# Mutating a minibinder against nuclear transport factor 2

The target was nuclear transport factor 2 from Harpellales.

Target sequence: MATSMEQVSKEFTAFYYNTFDANRADLRPLYRAGSMLTFEGQQFMGLDSIMEKLQGLSFQKVAHQISTCEFQPSNPQMSSIIILVTGFLLIDNEQHPHQFSQVFQLSMDNGSWFVQNDIFRFIFA

Starting binder sequence: SKILTLDEFKRAAKKKAKAIPGVAKVFNSPKLLKKMYDKYEKDNPDEPVTELDLLRFTHYLLANPAPKGEIDEDAMAAKVVAYANENRRLSQ

Here is the predicted structure of the unmutated complex.
């Protein structure tokens, strides 16, 4: 139902970025063995590879500021949501934020939503 | 985007290093900065280094932290500049 997917998308997005900014190691339960991350054009498959990449980023202190968050069902035969996020990252002590876009595809696993696909890119604007 | 001389590039990179500890190992090295600047100019002889290129270098280093030990300076400069060249090409 569209209202339910809207609620899931908004709650997921808030949880993801709050968790990322607080301690991104805690994102681990959101990924599975079949999950894929593309980060700035580099692809990482699976829970361990994805977490290694996210924990290895040079961000010591970050704050995500969401500008837009849009969602859409992504599979008519299965519970699946695609989410497009645009916004800004405040990184470490830098005063000028970095613009970004990120796409999540969420899938259902035993009553829990997880990240099936994750695509992140800095935007030059 | 503003064109940067080598000295301006080094000064701007040092400001980035103060604000972003994660890029400091590379951006606090005048030798590495010169190698990146020179490599960029060699690869792009008709295009000057700009502030946007420094931003591209910064994004690469944020995504790909420098190794904890000794840096292979030529390899590092090549990787940073290759990322910037690819992003310049895609933006056209």
């Amino acid at each position: 139902m569209a209202t339910s997917m809207e609620q899931v998308s908004k709650e997921f997005t808030a949880f993801y970025y709050n968790t990322f900014d607080a301690n991104r190691a805690d994102l681990r339960p959101l990924y599975r063995a079949g999950s894929m991350l593309t980060f700035e054009g580099q692809q990482f498959m699976g829970l361990d590879s994805i977490m290694e990449k996210l924990q290895g980023l040079s961000f010591q202190k970050v704050a995500h500021q969401i500008s837009t968050c849009e969602f859409q069902p992504s599979n008519p035969q299965m519970s699946s949501i695609i989410i497009l996020v645009t916004g800004f990252l405040l990184i470490d002590n830098e005063q000028h934020p970095h613009q970004f876009s990120q796409v999540f595809q969420l899938s259902m696993d035993n009553g829990s939503w997880f990240v099936q696909n994750d695509i992140f890119r800095f935007i030059f604007a | 985007s503003k064109i940067l001389t080598l000295d301006e590039f080094k000064r701007a990179a040092k400001k980035k290093a103060k604000a972003i500890p994660g890029v400091a190992k590379v951006f606090n090295s005048p030798k590495l900065l010169k190698k990146m600047y020179d490599k960029y100019e060699k690869d792009n002889p008709d295009e000057p280094v700009t502030e946007l290129d420094l931003l591209r270098f910064t994004h690469y280093l944020l995504a790909n932290p420098a190794p904890k030990g000794e840096i292979d300076e030529d390899a590092m400069a090549a990787k940073v500049v290759a990322y910037a060249n690819e992003n310049r090409r895609l933006s056209q």

Every structure and every effect on binding described here was computed, by predicting the complex and scoring its interface, and none was measured.

## Position 20 and the surroundings of helix 4

The first candidate, I20L/L52R, was superior by the score to the starting binder. In the binder's loop, I20 had rested against target E94, whereas leucine also reached target I91 and D92. In helix 4, L52 had lain against target F124, which arginine only grazed. Leucine's different branching may have fitted the target loop better, but neither mutation was tested alone. Both were carried forward as the parent sequence.

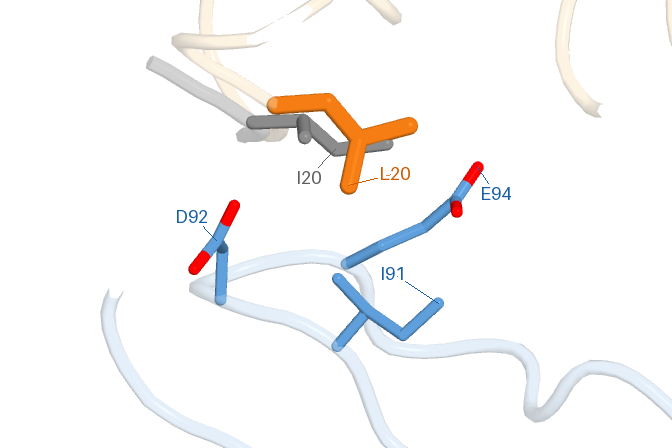
I20L beside target I91, D92 and E94, with the old side chain in gray, the new one in orange and target residues in blue. Throughout, dashed lines are the polar contacts of just the one model drawn; the text goes by what most predictions agree on, which may be fewer bonds.

A63S/N87Q scored about level with the parent sequence and was not kept. In binder helix 4, S63 preserved a backbone hydrogen bond to target K53 but lost alanine's packing against target F39 and E40. In helix 5, position 87 exchanged contact with target F124 for a hydrogen bond to target R121.

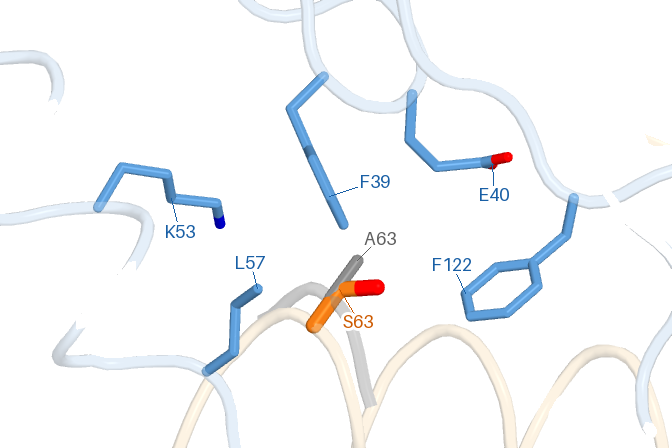
The A63S mutation of A63S/N87Q, near target F39, E40 and K53.

On its own, A63S also had an essentially neutral predicted effect. Serine held on to target F39 and K53, though not E40. The site apparently tolerated a small hydroxyl group without benefiting from it, and alanine stayed.

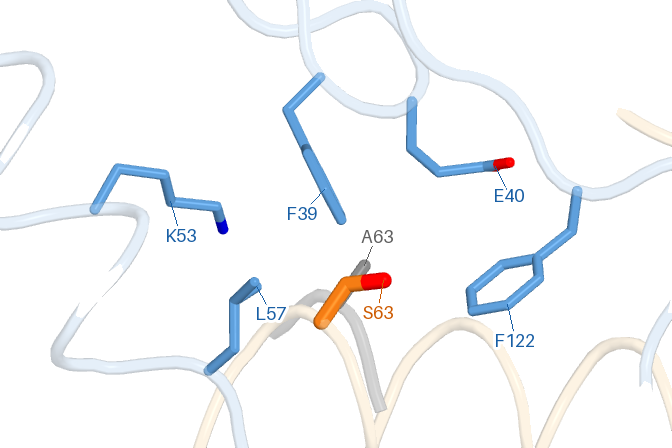
A63S alone, among target F39, E40, K53, L57 and F122.

With A63L, the predicted effect was strongly negative. Leucine retained alanine's contacts and extended to target L57, F59 and F122. Such hydrophobic contacts would ordinarily look favorable and did not explain the loss. One possibility is that the added bulk kept the helix from seating properly.

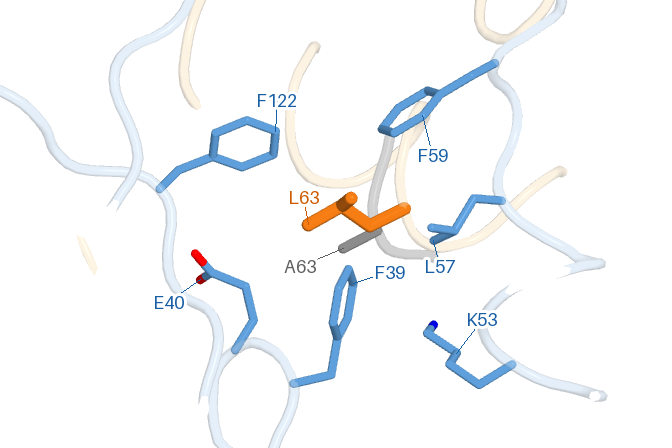
A63L among target F39, E40, L57, F59 and F122.

The candidate R56F/H59D, with both mutations in helix 4, was inferior by the score. Phenylalanine lay against target F124 as arginine had. Aspartate preserved a hydrogen bond to target H98 and contact with target F122 and F124, but lost histidine's packing against H98. A short, charged side chain may have suited this aromatic patch poorly, although the two mutations were not separated.

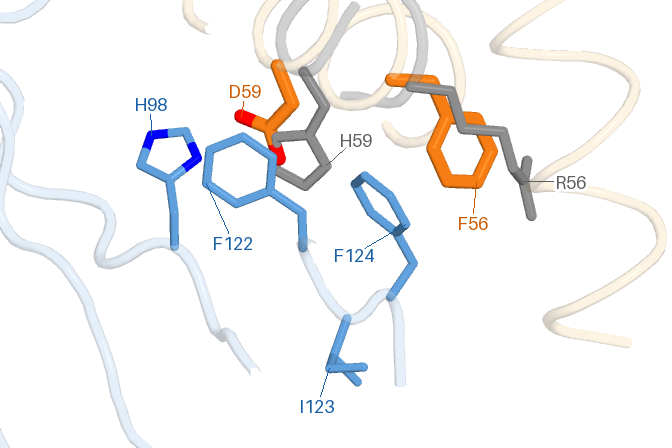
R56F/H59D facing target H98, F122, I123 and F124.

N64H, in the loop after helix 4, left the score about unchanged and was set aside. Asparagine's hydrogen bond to target Q42 gave way to a backbone hydrogen bond to target S58, plausibly an even exchange of polar contacts.

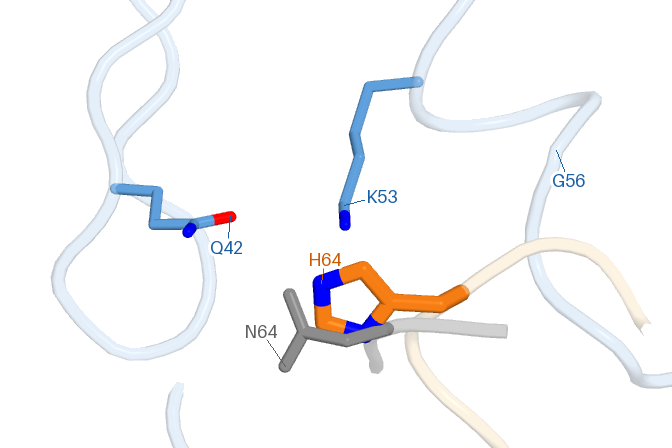
N64H near target Q42, K53 and G56.

L62W was far inferior by the score. In the parent sequence, this helix 4 leucine nestled against the hydrophobic target residues F59, I91 and F122. With tryptophan, the binder could not be placed reliably. The large indole ring probably exceeded the available space, though no dependable contacts were available to confirm this.

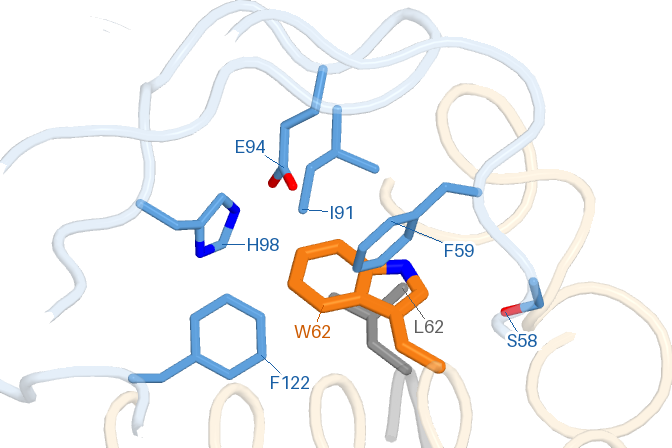
L62W with target F59, I91, H98 and F122.

For L20H/A63Y, the predicted effect was large and negative. Histidine kept leucine's contacts and added hydrogen bonds to target D92 and E94, while its binder neighbors A19 and P21 lost packing against that loop. Tyrosine reached beyond alanine to target L57, F59 and F122, just as leucine had. The resemblance to A63L suggested crowding at position 63, but a cost from L20H could not be excluded.

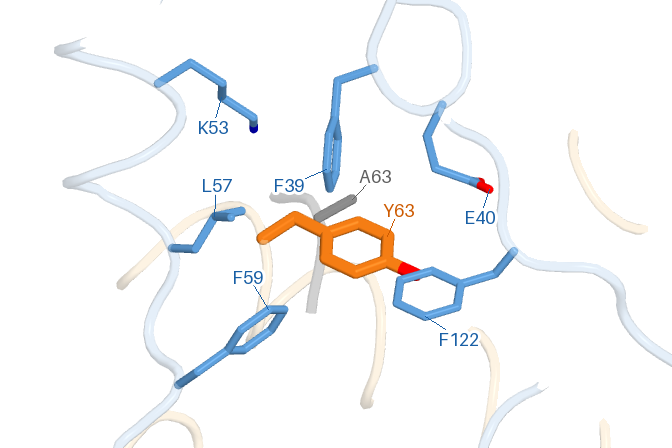
The A63Y mutation among target F39, E40, L57, F59 and F122.

## Around target F124 and outside the contact surface

R56Q was neither superior nor inferior by the score, so arginine was retained. Glutamine leaned against target F124 as arginine had, suggesting that this contact relied on the side chain's carbon stem more than on its positive charge.

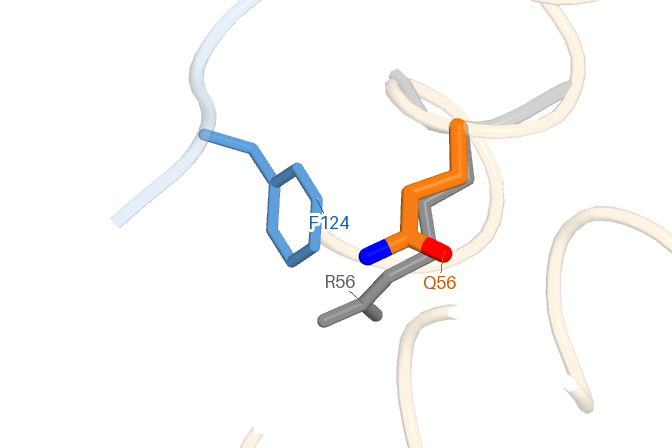
R56Q beside target F124.

The predicted effect of N87H was negligible. Histidine maintained asparagine's contact with target F124 and added a hydrogen bond to target R121. Polar groups give up interactions with water to form such bonds, which may explain the lack of benefit. The mutation was not adopted.

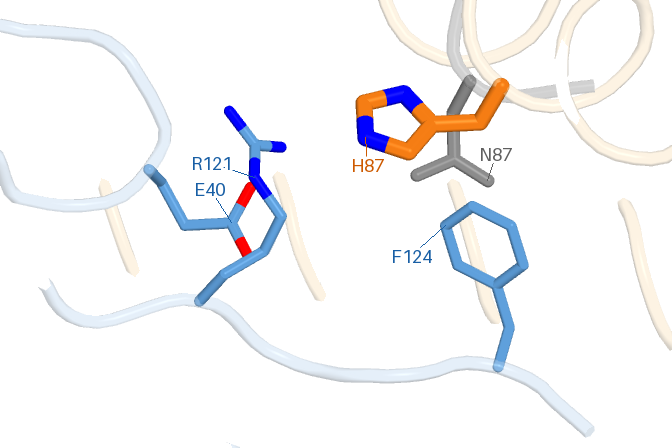
N87H near target E40, R121 and F124.

K68E reversed a charge in a binder loop and scored much like the parent sequence. Neither lysine nor glutamate touched the target consistently, which fitted the neutral result, although binder L62 lost its contact with target I91. Lysine remained.

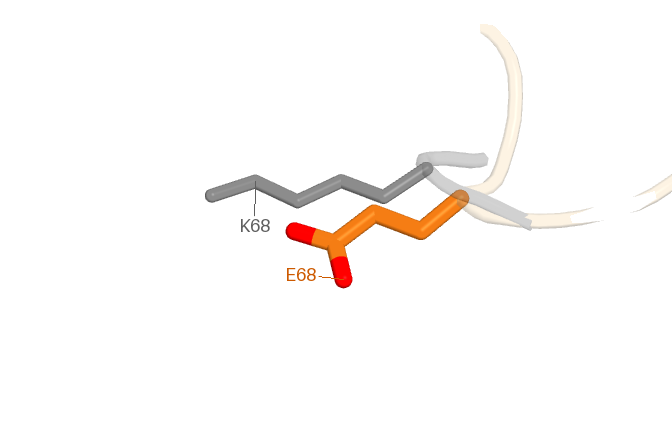
K68E, with no target residue near enough to be drawn.

## The target loops around E94 and S58

The candidate L20F proved far inferior by the score. Leucine had fitted against target I91, D92 and E94, but phenylalanine yielded no trustworthy arrangement of the complex. A rigid aromatic ring may have been too bulky or the wrong shape for this site.

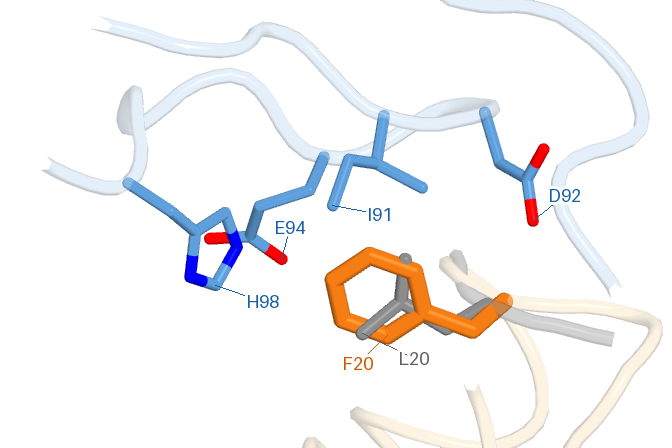
L20F beside target I91, D92, E94 and H98.

A19E/L62V had a strongly negative predicted effect. In binder helix 1, glutamate kept alanine's backbone hydrogen bond with target N93 but brought a negative charge close to target E94. The shorter valine at position 62 still touched target F59 and gained backbone hydrogen bonds to target S58, yet lost target I91 and F122. Charge repulsion, poorer hydrophobic packing or both could have been responsible.

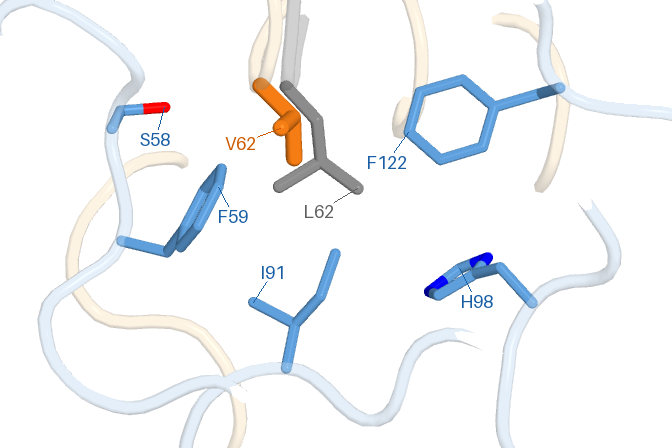
The L62V mutation near target S58, F59, I91 and F122.

By the score, K16N/G22I was far inferior to the parent sequence. Binder K16, in helix 1, had formed a salt bridge with target E94, and G22, in helix 2, had just brushed target S58. The new complex was too uncertain for its contacts to be read. Asparagine lacked the charge for a salt bridge, and isoleucine added bulk where there had been no side chain, so either might have done the harm.

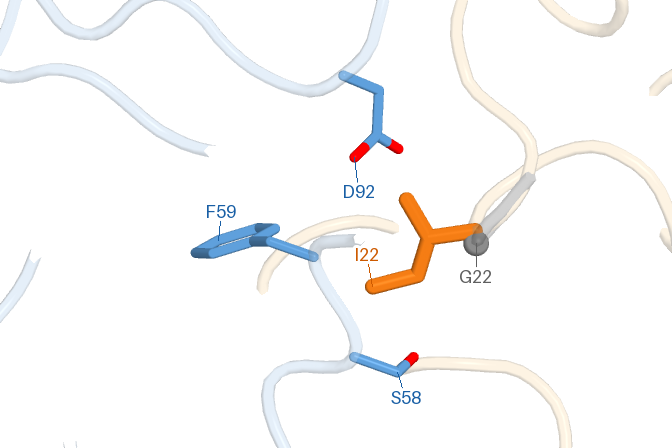
The G22I mutation near target S58, F59 and D92.

## The polar surfaces at target Q42 and N93

N64R had a positive predicted effect and entered the parent sequence. Asparagine had formed a hydrogen bond to target Q42, whereas arginine packed against that residue, perhaps helped by its long, flexible side chain. Binder N87 also gained a hydrogen bond to target R121, but the same bond had appeared with the neutral N64H and was unlikely to explain the gain alone.

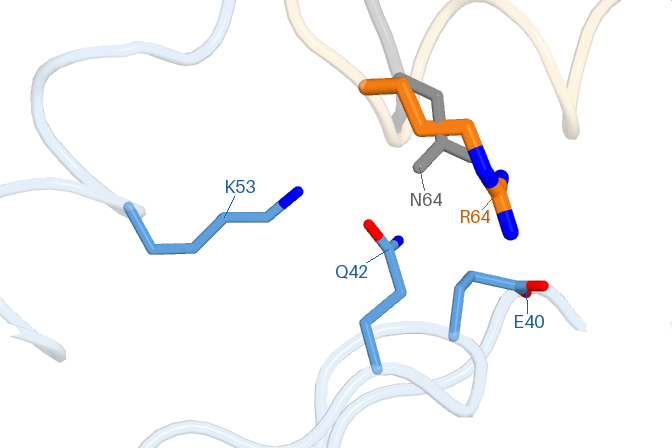
N64R beside target E40, Q42 and K53.

P21Y, in binder helix 2, was superior by the score to this new parent sequence and was kept. Tyrosine preserved proline's packing against target Q60 and D92, adding a backbone hydrogen bond to D92 and a hydrogen bond to target N93. Replacing proline freed a backbone amide, and tyrosine supplied a hydroxyl group. The new bonds may have outweighed the contact that binder L62 lost with target F59.

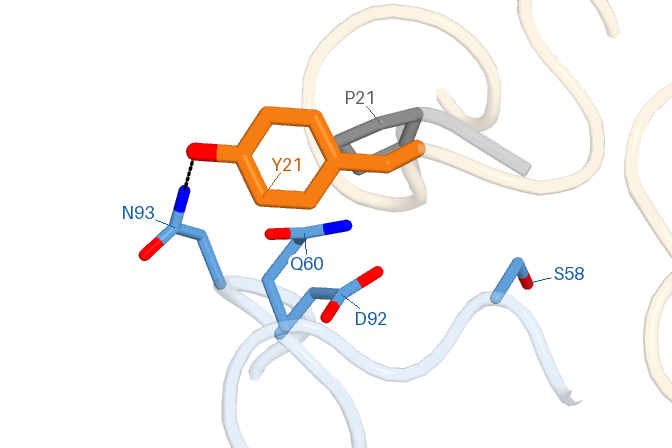
P21Y among target S58, Q60, D92 and N93.

## The whole interface

The best design overall carried I20L/P21Y/L52R/N64R. It was far superior by the score to the starting binder, and its interface was predicted with confidence.

Final binder sequence: SKILTLDEFKRAAKKKAKALYGVAKVFNSPKLLKKMYDKYEKDNPDEPVTERDLLRFTHYLLARPAPKGEIDEDAMAAKVVAYANENRRLSQ

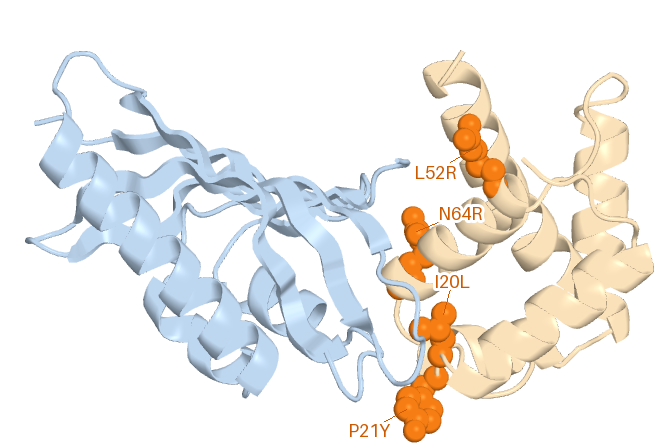
The final complex, with the target in pale blue, the binder in pale orange and side chains that differ from the start as orange spheres.

The predictions favored a binder that engaged two regions of the target. Along the target segment from I91 to E94, they favored binder L20 for aliphatic packing and Y21 for packing combined with hydrogen bonds. These worked alongside a positive K16 and a small, uncharged A19, both facing target E94, although neither was tested separately.

On the target's aromatic surface, binder helix 4 carried the interface. H59 met target H98, F122 and F124, a medium-sized hydrophobic L62 met target F122, and a small residue at position 63, alanine or serine, sat against target F39. Just beyond the helix, arginine was preferred at position 64, beside target Q42. Binder L55, R56 and N87 surrounded target F124, with the latter two accepting polar replacements, while binder Y83 formed a hydrogen bond to target E40.

The clearest things to avoid, according to the predictions, were phenylalanine at binder position 20, tryptophan at 62 and bulk at 63. Paired mutations also cast doubt on acidic residues at 19 and 59, a shorter side chain at 62, a large one at 22 and loss of the charge at 16. Overall, the predictions favored side chains sized to their sites over those that simply touched more of the target.